Editing a minibinder against a putative pre-16S rRNA nuclease

The surface this binder covers is made of strands, nearby loops and one side of a helix, where hydrophobic side chains lie among polar and charged ones. It belongs to a putative pre-16S rRNA nuclease from Gammaproteobacteria.

Target sequence: MNNYFLLGIDYGQKKSGLAIGQSITKSCRPLKIIYNNLLDEIEATVLEWDIKIIIIGYPEYKKEGKIQKKIKLLSEEIKTRINNQIKIILHNEALTSEMAKSKFKEMRNKGLTKKKLSDYDDISASIILQSWVNENIID

The binder has 65 residues and meets this surface with its first helix.

Starting design: QHLSDEERRKRLRHLIIELRFELRMLDYEERRGKGGPDDPATRRAAKETIRALIDIAEELLEAAQ

Computed backbone of the complex, before any changes:
Amino acid sequence: MNNYFLLGIDYGQKKSGLAIGQSITKSCRPLKIIYNNLLDEIEATVLEWDIKIIIIGYPEYKKEGKIQKKIKLLSEEIKTRINNQIKIILHNEALTSEMAKSKFKEMRNKGLTKKKLSDYDDISASIILQSWVNENIID
Amino acid sequence: QHLSDEERRKRLRHLIIELRFELRMLDYEERRGKGGPDDPATRRAAKETIRALIDIAEELLEAAQ
């Protein structure tokens, strides 16, 4: 069974979070928060880690809105820009904000991060990614 | 719970893979200058500890065959 890396994305108009995960252990880690040049940063990350799958958080509503259209546009831009066979999956993120806050508090209590509570987009991305790998990567 | 020899070897392999992931994350954060507030000596000691744990886990895996 071959290990591979996955990229989690919590997209936002002002800032986005990136997370990295691996398939064999299913461990997912926050990677960084992106304020500018999101597509460039995604491309650099894909190349550095040899990412095979990208999981983008996707809020599901009855009617498609502005944010969903931007996420779909981002998906198209990644495929156009990146010259490898990358699988891109839009994953429902209904409760990620509260889960990110809970995970952040846990990490601070264990001394694993000194980030301020207001800067948790990469933690949110890791929760989105962890949800997908737990559901879809079978031991 | 009782663990088979195969399950113990699987857990040791997963531990090694996870420790290598942690080491790669520390190297990545160091290159970017974005590591936590830890000083360089603390980060160096963490990497040395992880390398030692990998060595021990590999020895245990070899002995379990």
């Amino acid at each position: 069974m071959n290990n591979y890396f996955l990229l989690g994305i919590d997209y936002g108009q002002k800032k986005s979070g990136l997370a990295i995960g691996q398939s064999i252990t299913k461990s997912c880690r926050p990677l960084k928060i992106i304020y500018n040049n999101l597509l460039d940063e995604i491309e650099a990350t894909v190349l550095e880690w040899d990412i095979k799958i990208i999981i983008i958080g996707y809020p599901e509503y009855k009617k498609e809105g502005k944010i969903q259209k931007k996420i779909k546009l981002l998906s198209e831009e990644i495929k156009t820009r990146i010259n490898n066979q990358i699988k891109i999956i839009l994953h429902n993120e209904a409760l990620t904000s509260e889960m990110a806050k809970s995970k952040f508090k846990e990490m601070r209590n264990k001394g694993l991060t000194k980030k301020k509570l207001s800067d948790y987009d990469d933690i949110s991305a890791s929760i989105i990614l962890q949800s997908w790998v737990n559901e879809n990567i079978i031991d | 719970q009782h663990l088979s020899d195969e399950e113990r070897r699987k857990r040791l392999r997963h531990l090694i893979i996870e420790l290598r992931f942690e080491l790669r994350m520390l190297d990545y954060e160091e290159r970017r200058g974005k590591g936590g507030p830890d000083d360089p000596a603390t980060r160096r000691a963490a990497k040395e500890t992880i390398r030692a744990l990998i060595d021990i886990a590999e020895e245990l895996l070899e002995a379990a065959q």

Every structure and binding effect here comes from computation, not measurement. Each trial edits the working design, the best so far, and is compared with it. Edited residues lie in the binder's first helix unless noted, and the partners they touch always belong to the target.

1. Would E18Q+M25L+R31D outcompete the starting design? Binder Glu18 hydrogen-bonds to Gln22, Thr25 and Ser27, Met25 rests against Ile20, Leu31 and Trp49, and Arg31 forms a salt bridge with Glu48. Plausibly not; they look evenly matched in the prediction, so the start stays. Gln18 keeps the hydrogen bonds and Leu25 touches Arg29 and Trp49. Asp31 loses Glu48, but binder Arg32 takes over that bridge, perhaps compensating.

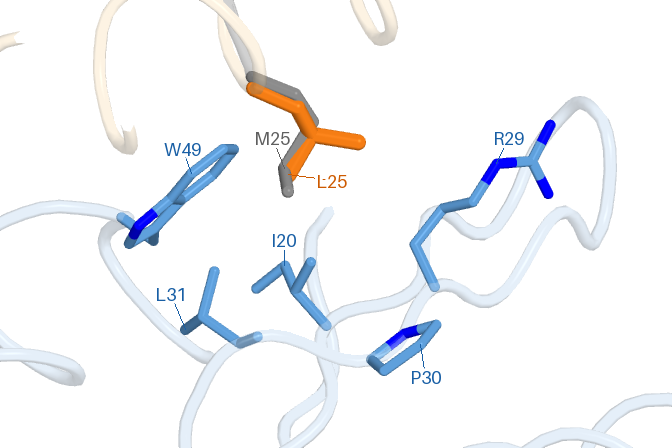
M25L beside target Ile20, Arg29, Leu31 and Trp49, with the old side chain gray, the new one orange and target residues blue. In every panel, a dashed line is a polar contact in that particular model; some don't hold up in repeat predictions, and the text doesn't count them.

2. Can you tell me whether F21N+P37Y weakens binding? Binder Phe21 nestles among Phe5, Ile20, Gln22, Arg29 and Trp49, while Pro37, in a loop, has no steady partner. Yes, predicted binding is far weaker. The binder cannot be placed reliably, probably because a small polar asparagine cannot cover that largely hydrophobic patch, though the loop edit may contribute.

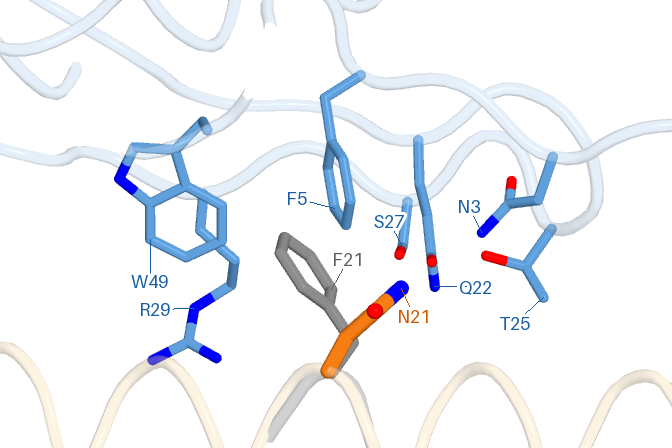
F21N laid onto the working design's pose, near target Phe5, Gln22, Arg29 and Trp49.

3. Is I17Y+E30H+A45R enhancing, neutral or detrimental for affinity? Binder Ile17 touches Ile24 and Thr25; Glu30 and second-helix Ala45 make no lasting contact. Detrimental, by prediction. Tyr17 meets Asn3 and Ile24 and makes a backbone hydrogen bond with Gln22, while binder Arg24 gains Phe5. These contacts do not explain the loss.

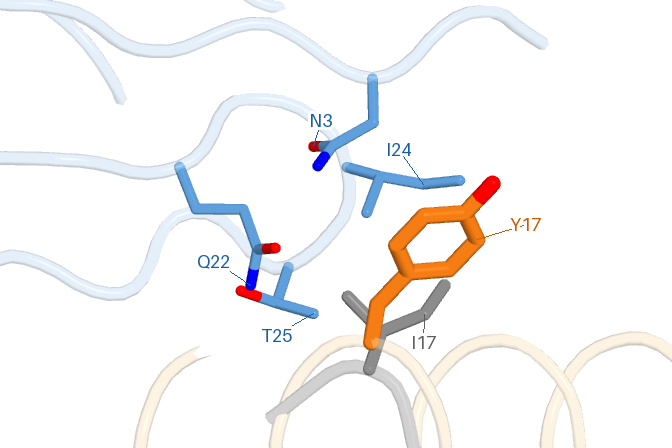
I17Y beside target Asn3, Gln22, Ile24 and Thr25.

4. What does F21W+M25V do to binding strength? Binder Phe21 and Met25 sit a turn apart, sharing Ile20 and Trp49. Computed strength decreases, and no dependable arrangement emerges. Tryptophan may be too bulky for the phenylalanine's place, but the edits are not tested separately.

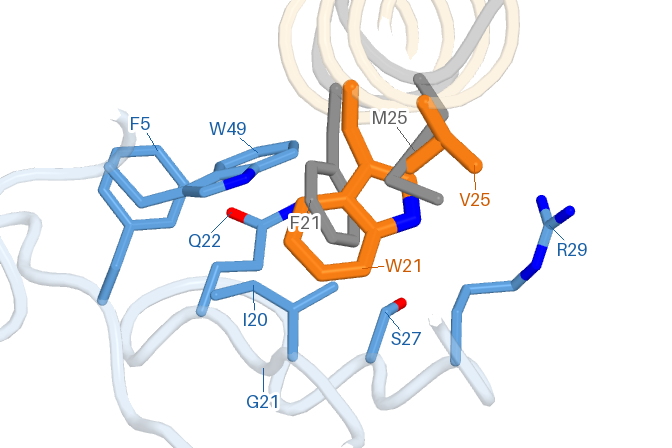
F21W+M25V beside target Phe5, Ile20, Arg29 and Trp49.

5. Would F21V+R32A beat the working design for the target? Binder Phe21 covers the Phe5 and Trp49 patch, and Arg32 lies against the like-charged Lys32. No, it is expected to lose, and its placement is uncertain. Any relief from charge repulsion seems not to repay the loss of the aromatic ring.

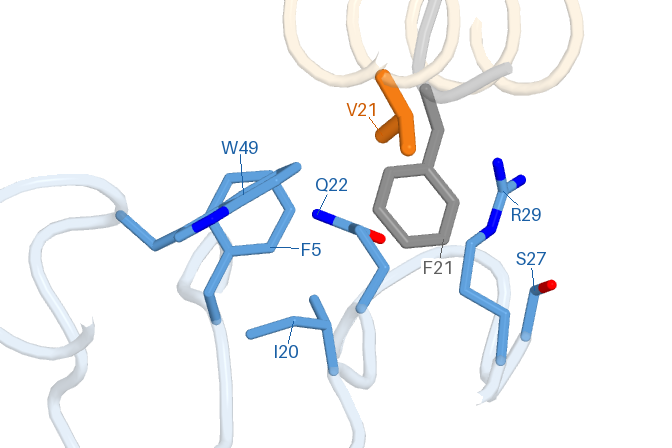
F21V beside target Phe5, Ile20, Gln22 and Trp49.

6. Might H14L+E29H make this a weaker binder? Binder His14 touches Ile24 and Thr25, and Glu29 has no steady partner. Not weaker; it is predicted to be stronger, and both edits enter the working design. Leu14 reaches Met1 and His29 meets Leu31, while binder Met25 trades Ile20 for Arg29 and binder Ile17 loses Thr25. New packing at both ends of the interface may account for the gain.

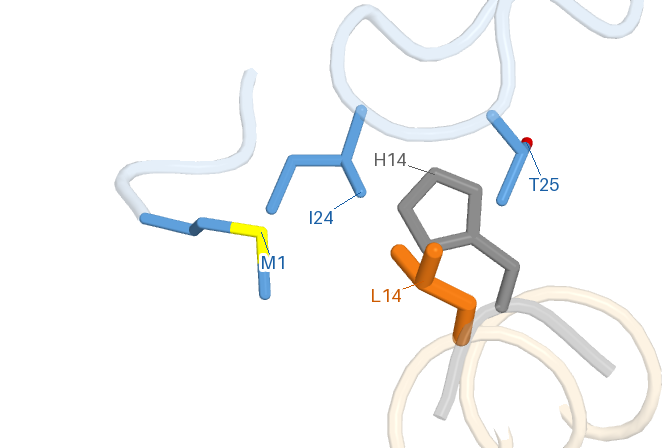
H14L beside target Met1, Ile24 and Thr25.

7. How would you classify M25E+R32A: enhancing, neutral or detrimental? Binder Met25 now contacts Arg29, Leu31 and Trp49, and Arg32 still adjoins Lys32. Strongly detrimental to modelled affinity, with no trustworthy placement. A carboxylate is probably costly to bury beside leucine and tryptophan, although R32A may share the blame.

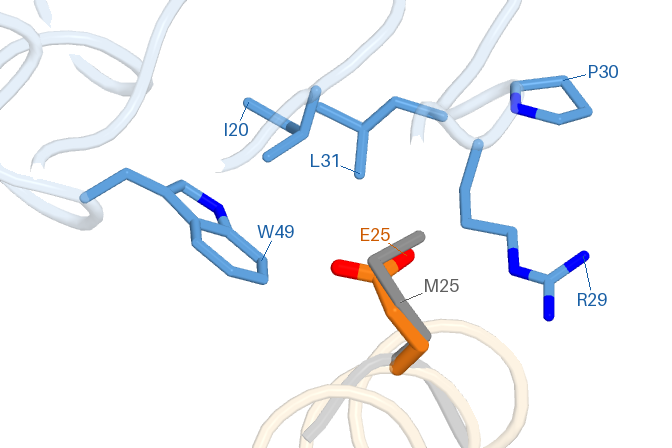
M25E overlaid on the working design's pose, near target Arg29, Leu31 and Trp49.

8. What is the impact of R9I+I17Y+E22N? Binder Arg9 makes no lasting contact, Ile17 touches Ile24, and Glu22 forms a salt bridge with Arg29. Predicted binding strength increases, and all three edits carry forward. Tyr17 lies against Asn3, Gln22 and Ile24, with a backbone hydrogen bond to Gln22; Asn22 hydrogen-bonds to Arg29; Ile9 stays unpartnered. Binder Leu14 gains Ile24, while binder Glu18 loses its bond to Gln22. The tyrosine's broader coverage may help, but it also appears in the losing trial 3, so the accompanying edits or background seem to matter.

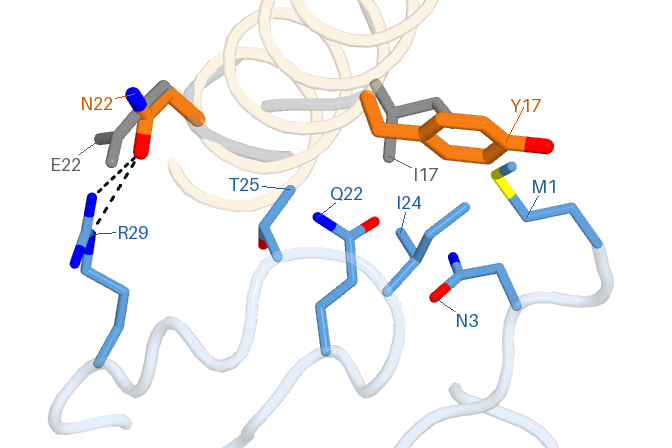
I17Y+E22N beside target Asn3, Gln22, Ile24 and Arg29.

9. Would Y17Q+M25D+Y28E outcompete this working design? Binder Tyr17 covers Asn3, Gln22 and Ile24; Met25 and Tyr28 share Leu31 and Trp49; Tyr28 also touches Glu48 and hydrogen-bonds to Lys32. No, it is predicted to lose heavily, without a settled position. Two rings disappear, and the new acids probably suit neither the hydrophobic surface nor target Glu48.

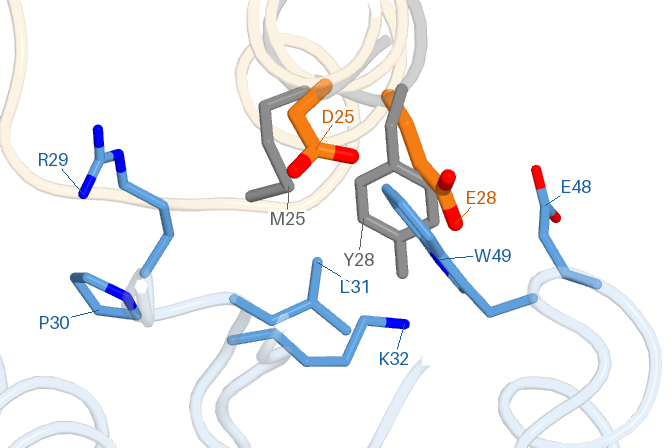
M25D+Y28E laid onto the working design's pose, near target Leu31, Lys32, Glu48 and Trp49.

10. Would you say Y17H+F21L weakens the binder? Its Tyr17 lies by Asn3 and Ile24, and its Phe21 contacts Phe5, Ile20, Gly21, Gln22, Arg29 and Trp49. Yes, computed binding is much weaker, and the geometry is unreliable. Leucine keeps position 21 hydrophobic, so ring shape may matter there, though the lost tyrosine could also be responsible.

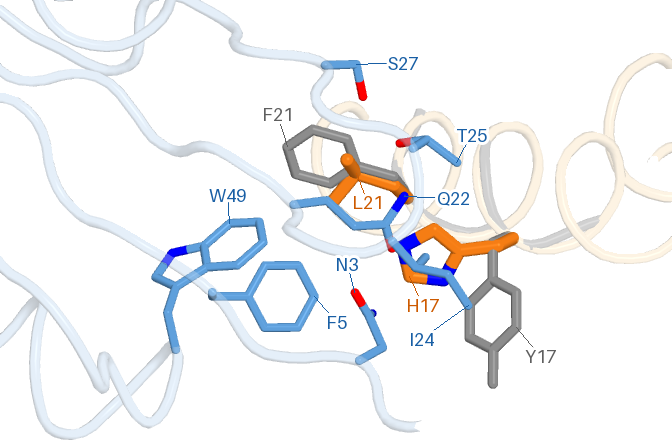
Y17H+F21L overlaid on the working design's pose, near target Asn3, Phe5, Ile24 and Trp49.

11. Is E18R+F21H+M25Y enhancing, neutral or detrimental? Binder Glu18 hydrogen-bonds to Thr25 and Ser27 and pairs with Arg29, while Phe21 and Met25 both touch Arg29 and Trp49. Severely detrimental in the prediction, leaving no credible complex. Arg18 would plausibly repel target Arg29, His21 brings polarity to a hydrophobic patch, and Tyr25 may crowd it.

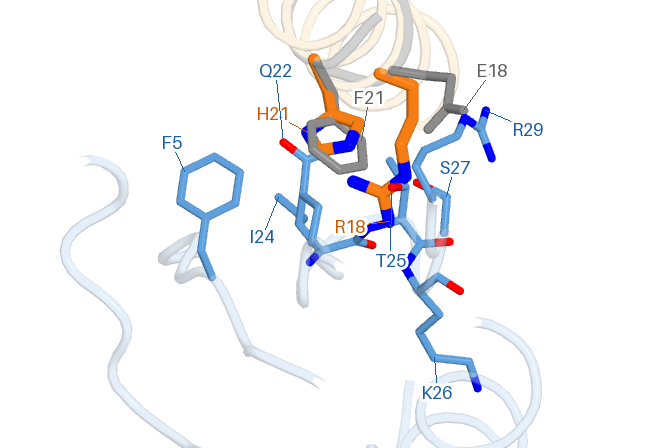
E18R+F21H laid onto the working design's pose, near target Phe5, Thr25, Ser27 and Arg29.

12. How does Y17T+R24W+Y28W affect binding strength? Binder Tyr17 covers Asn3 and Ile24, Arg24 hydrogen-bonds to the Glu48 backbone, and both Arg24 and Tyr28 lean on Trp49. Modelled strength falls sharply, and the new contacts cannot be trusted. Two tryptophans may not fit around target Trp49, and threonine offers less surface than tyrosine.

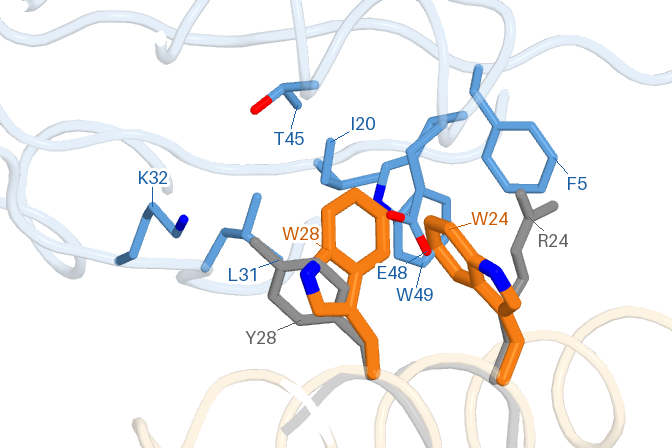
R24W+Y28W overlaid on the working design's pose, near target Leu31, Glu48 and Trp49.

13. Could E18D+M25Q+Y28D win the target from the working design? Binder Glu18 reaches Thr25, Ser27 and Arg29, while Met25 and Tyr28 cover Leu31 and Trp49. No, it is expected to lose by a wide margin, with no clear docking position. Asp18 may be too short for those partners, and the other edits replace packing surface with polar groups.

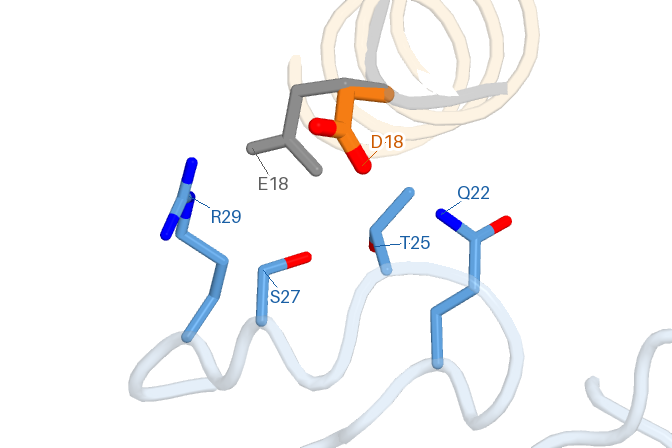
E18D laid onto the working design's pose, near target Gln22, Thr25, Ser27 and Arg29.

14. Do you suppose L14Y+Y17R gives a weaker binder? Binder Leu14 here touches Ile24 and Thr25, and Tyr17 touches Asn3, Gln22 and Ile24. Yes, a far weaker one, as predicted by the computation. Tyr14 keeps only Thr25; Arg17 keeps Asn3 and Ile24 but loses Gln22, backbone hydrogen bond included; binder Phe21 loses Gly21. A poorer fit around this target loop is a likely cause.

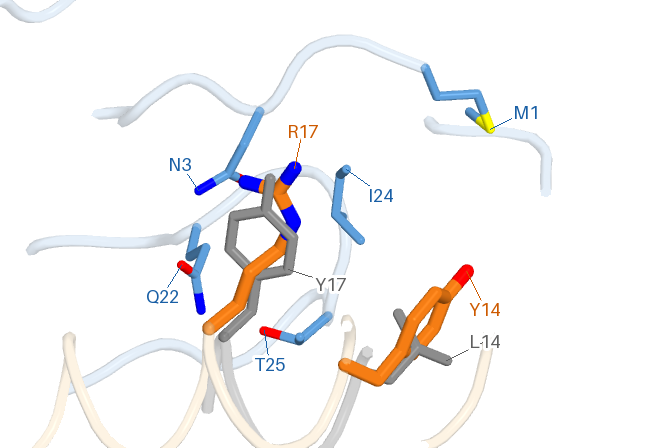
L14Y+Y17R beside target Asn3, Gln22, Ile24 and Thr25.

15. Where does M25V+R32H belong: enhancing, neutral or detrimental? Binder Met25 contacts Arg29, Leu31 and Trp49, and Arg32 sits against Lys32. It enhances predicted affinity and becomes the working design. Val25 retains only Arg29, and His32 just grazes Lys32 and Glu48. Binder Lys10 and Leu14 gain Met1, Glu18 settles against Thr25, and Tyr28 loses its bond to Lys32. Reduced repulsion and a reseated helix may both contribute. Valine's acceptance here points to F21W as the likelier problem in trial 4.

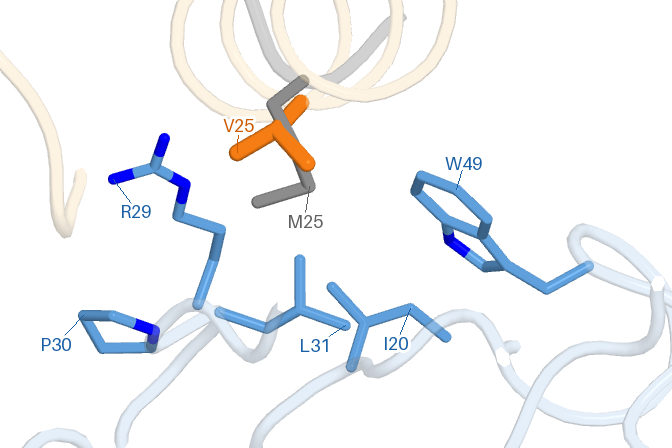
M25V beside target Arg29, Leu31 and Trp49.

16. What happens to binding strength with R8Q+K34L? Binder Arg8 has no steady partner, and Lys34, in the loop, only brushes Leu31 and Ile33. Computed strength is essentially unaffected, so neither edit is kept. Leu34 meets Lys32, perhaps offsetting the loss of the bridge from binder Glu18 to Arg29 and of the contact from binder His29 to Leu31.

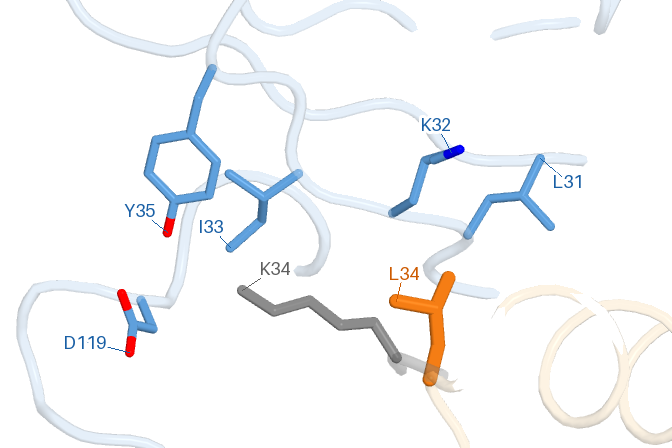
K34L beside target Leu31, Lys32 and Ile33.

17. Would R24Y+Y28N outcompete the working design? Binder Arg24 engages Trp49 and the Glu48 backbone, and Tyr28 lies across Leu31, Glu48 and Trp49. No, it is predicted to fall far behind, with no reliable placement. Losing the arginine's hydrogen bond and the ring at position 28 probably loosens the hold on the target's helix.

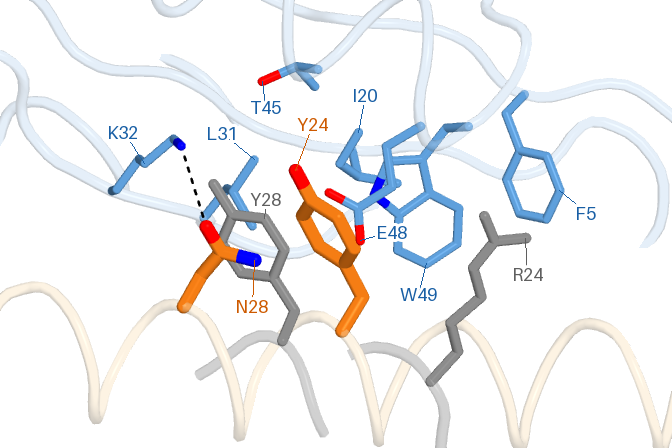
R24Y+Y28N overlaid on the working design's pose, near target Leu31, Glu48 and Trp49.

The best design overall comes from trial 15 and carries R9I+H14L+I17Y+E22N+M25V+E29H+R32H. It is predicted to bind far better than the start, with a confidently modelled interface.

Final design: QHLSDEERIKRLRLLIYELRFNLRVLDYHERHGKGGPDDPATRRAAKETIRALIDIAEELLEAAQ

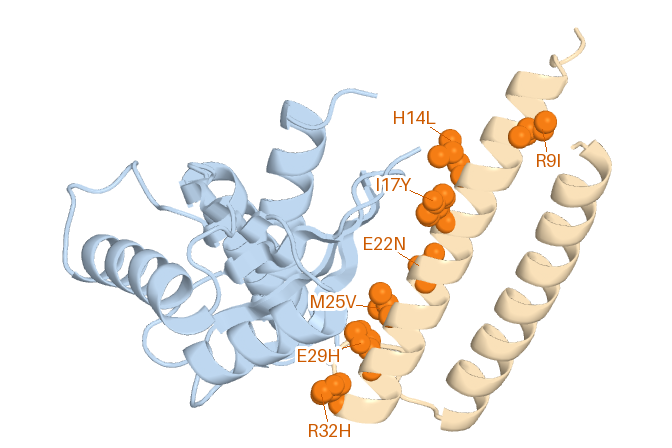
The whole final complex, with the target pale blue, the binder pale orange and side chains that differ from the start as orange spheres.

What, then, does this target want? The predictions favor a helix centered on Phe21, its ring set among target Phe5, Ile20, Gln22, Arg29 and Trp49. Every variant replacing it fares worse, though always alongside other edits. On one side, they favor binder Arg24 and Tyr28 against target Glu48 and Trp49, and His29 touching Leu31 and hydrogen-bonding to the Pro30 backbone. On the other, they favor hydrophobic Leu14 and aromatic Tyr17 over target Met1, Asn3 and Ile24.

Binder position 18 appears to need the reach of glutamate or glutamine toward Thr25 and Ser27, position 22 a polar partner for Arg29, and position 25 a modest hydrophobic side chain such as valine, leucine or methionine. Binder Arg31 looks replaceable when another arginine can pair with Glu48. The predictions argue against acids at binder positions 25 and 28, extra bulk around target Trp49 and, more tentatively, positive charge facing target Arg29 or Lys32.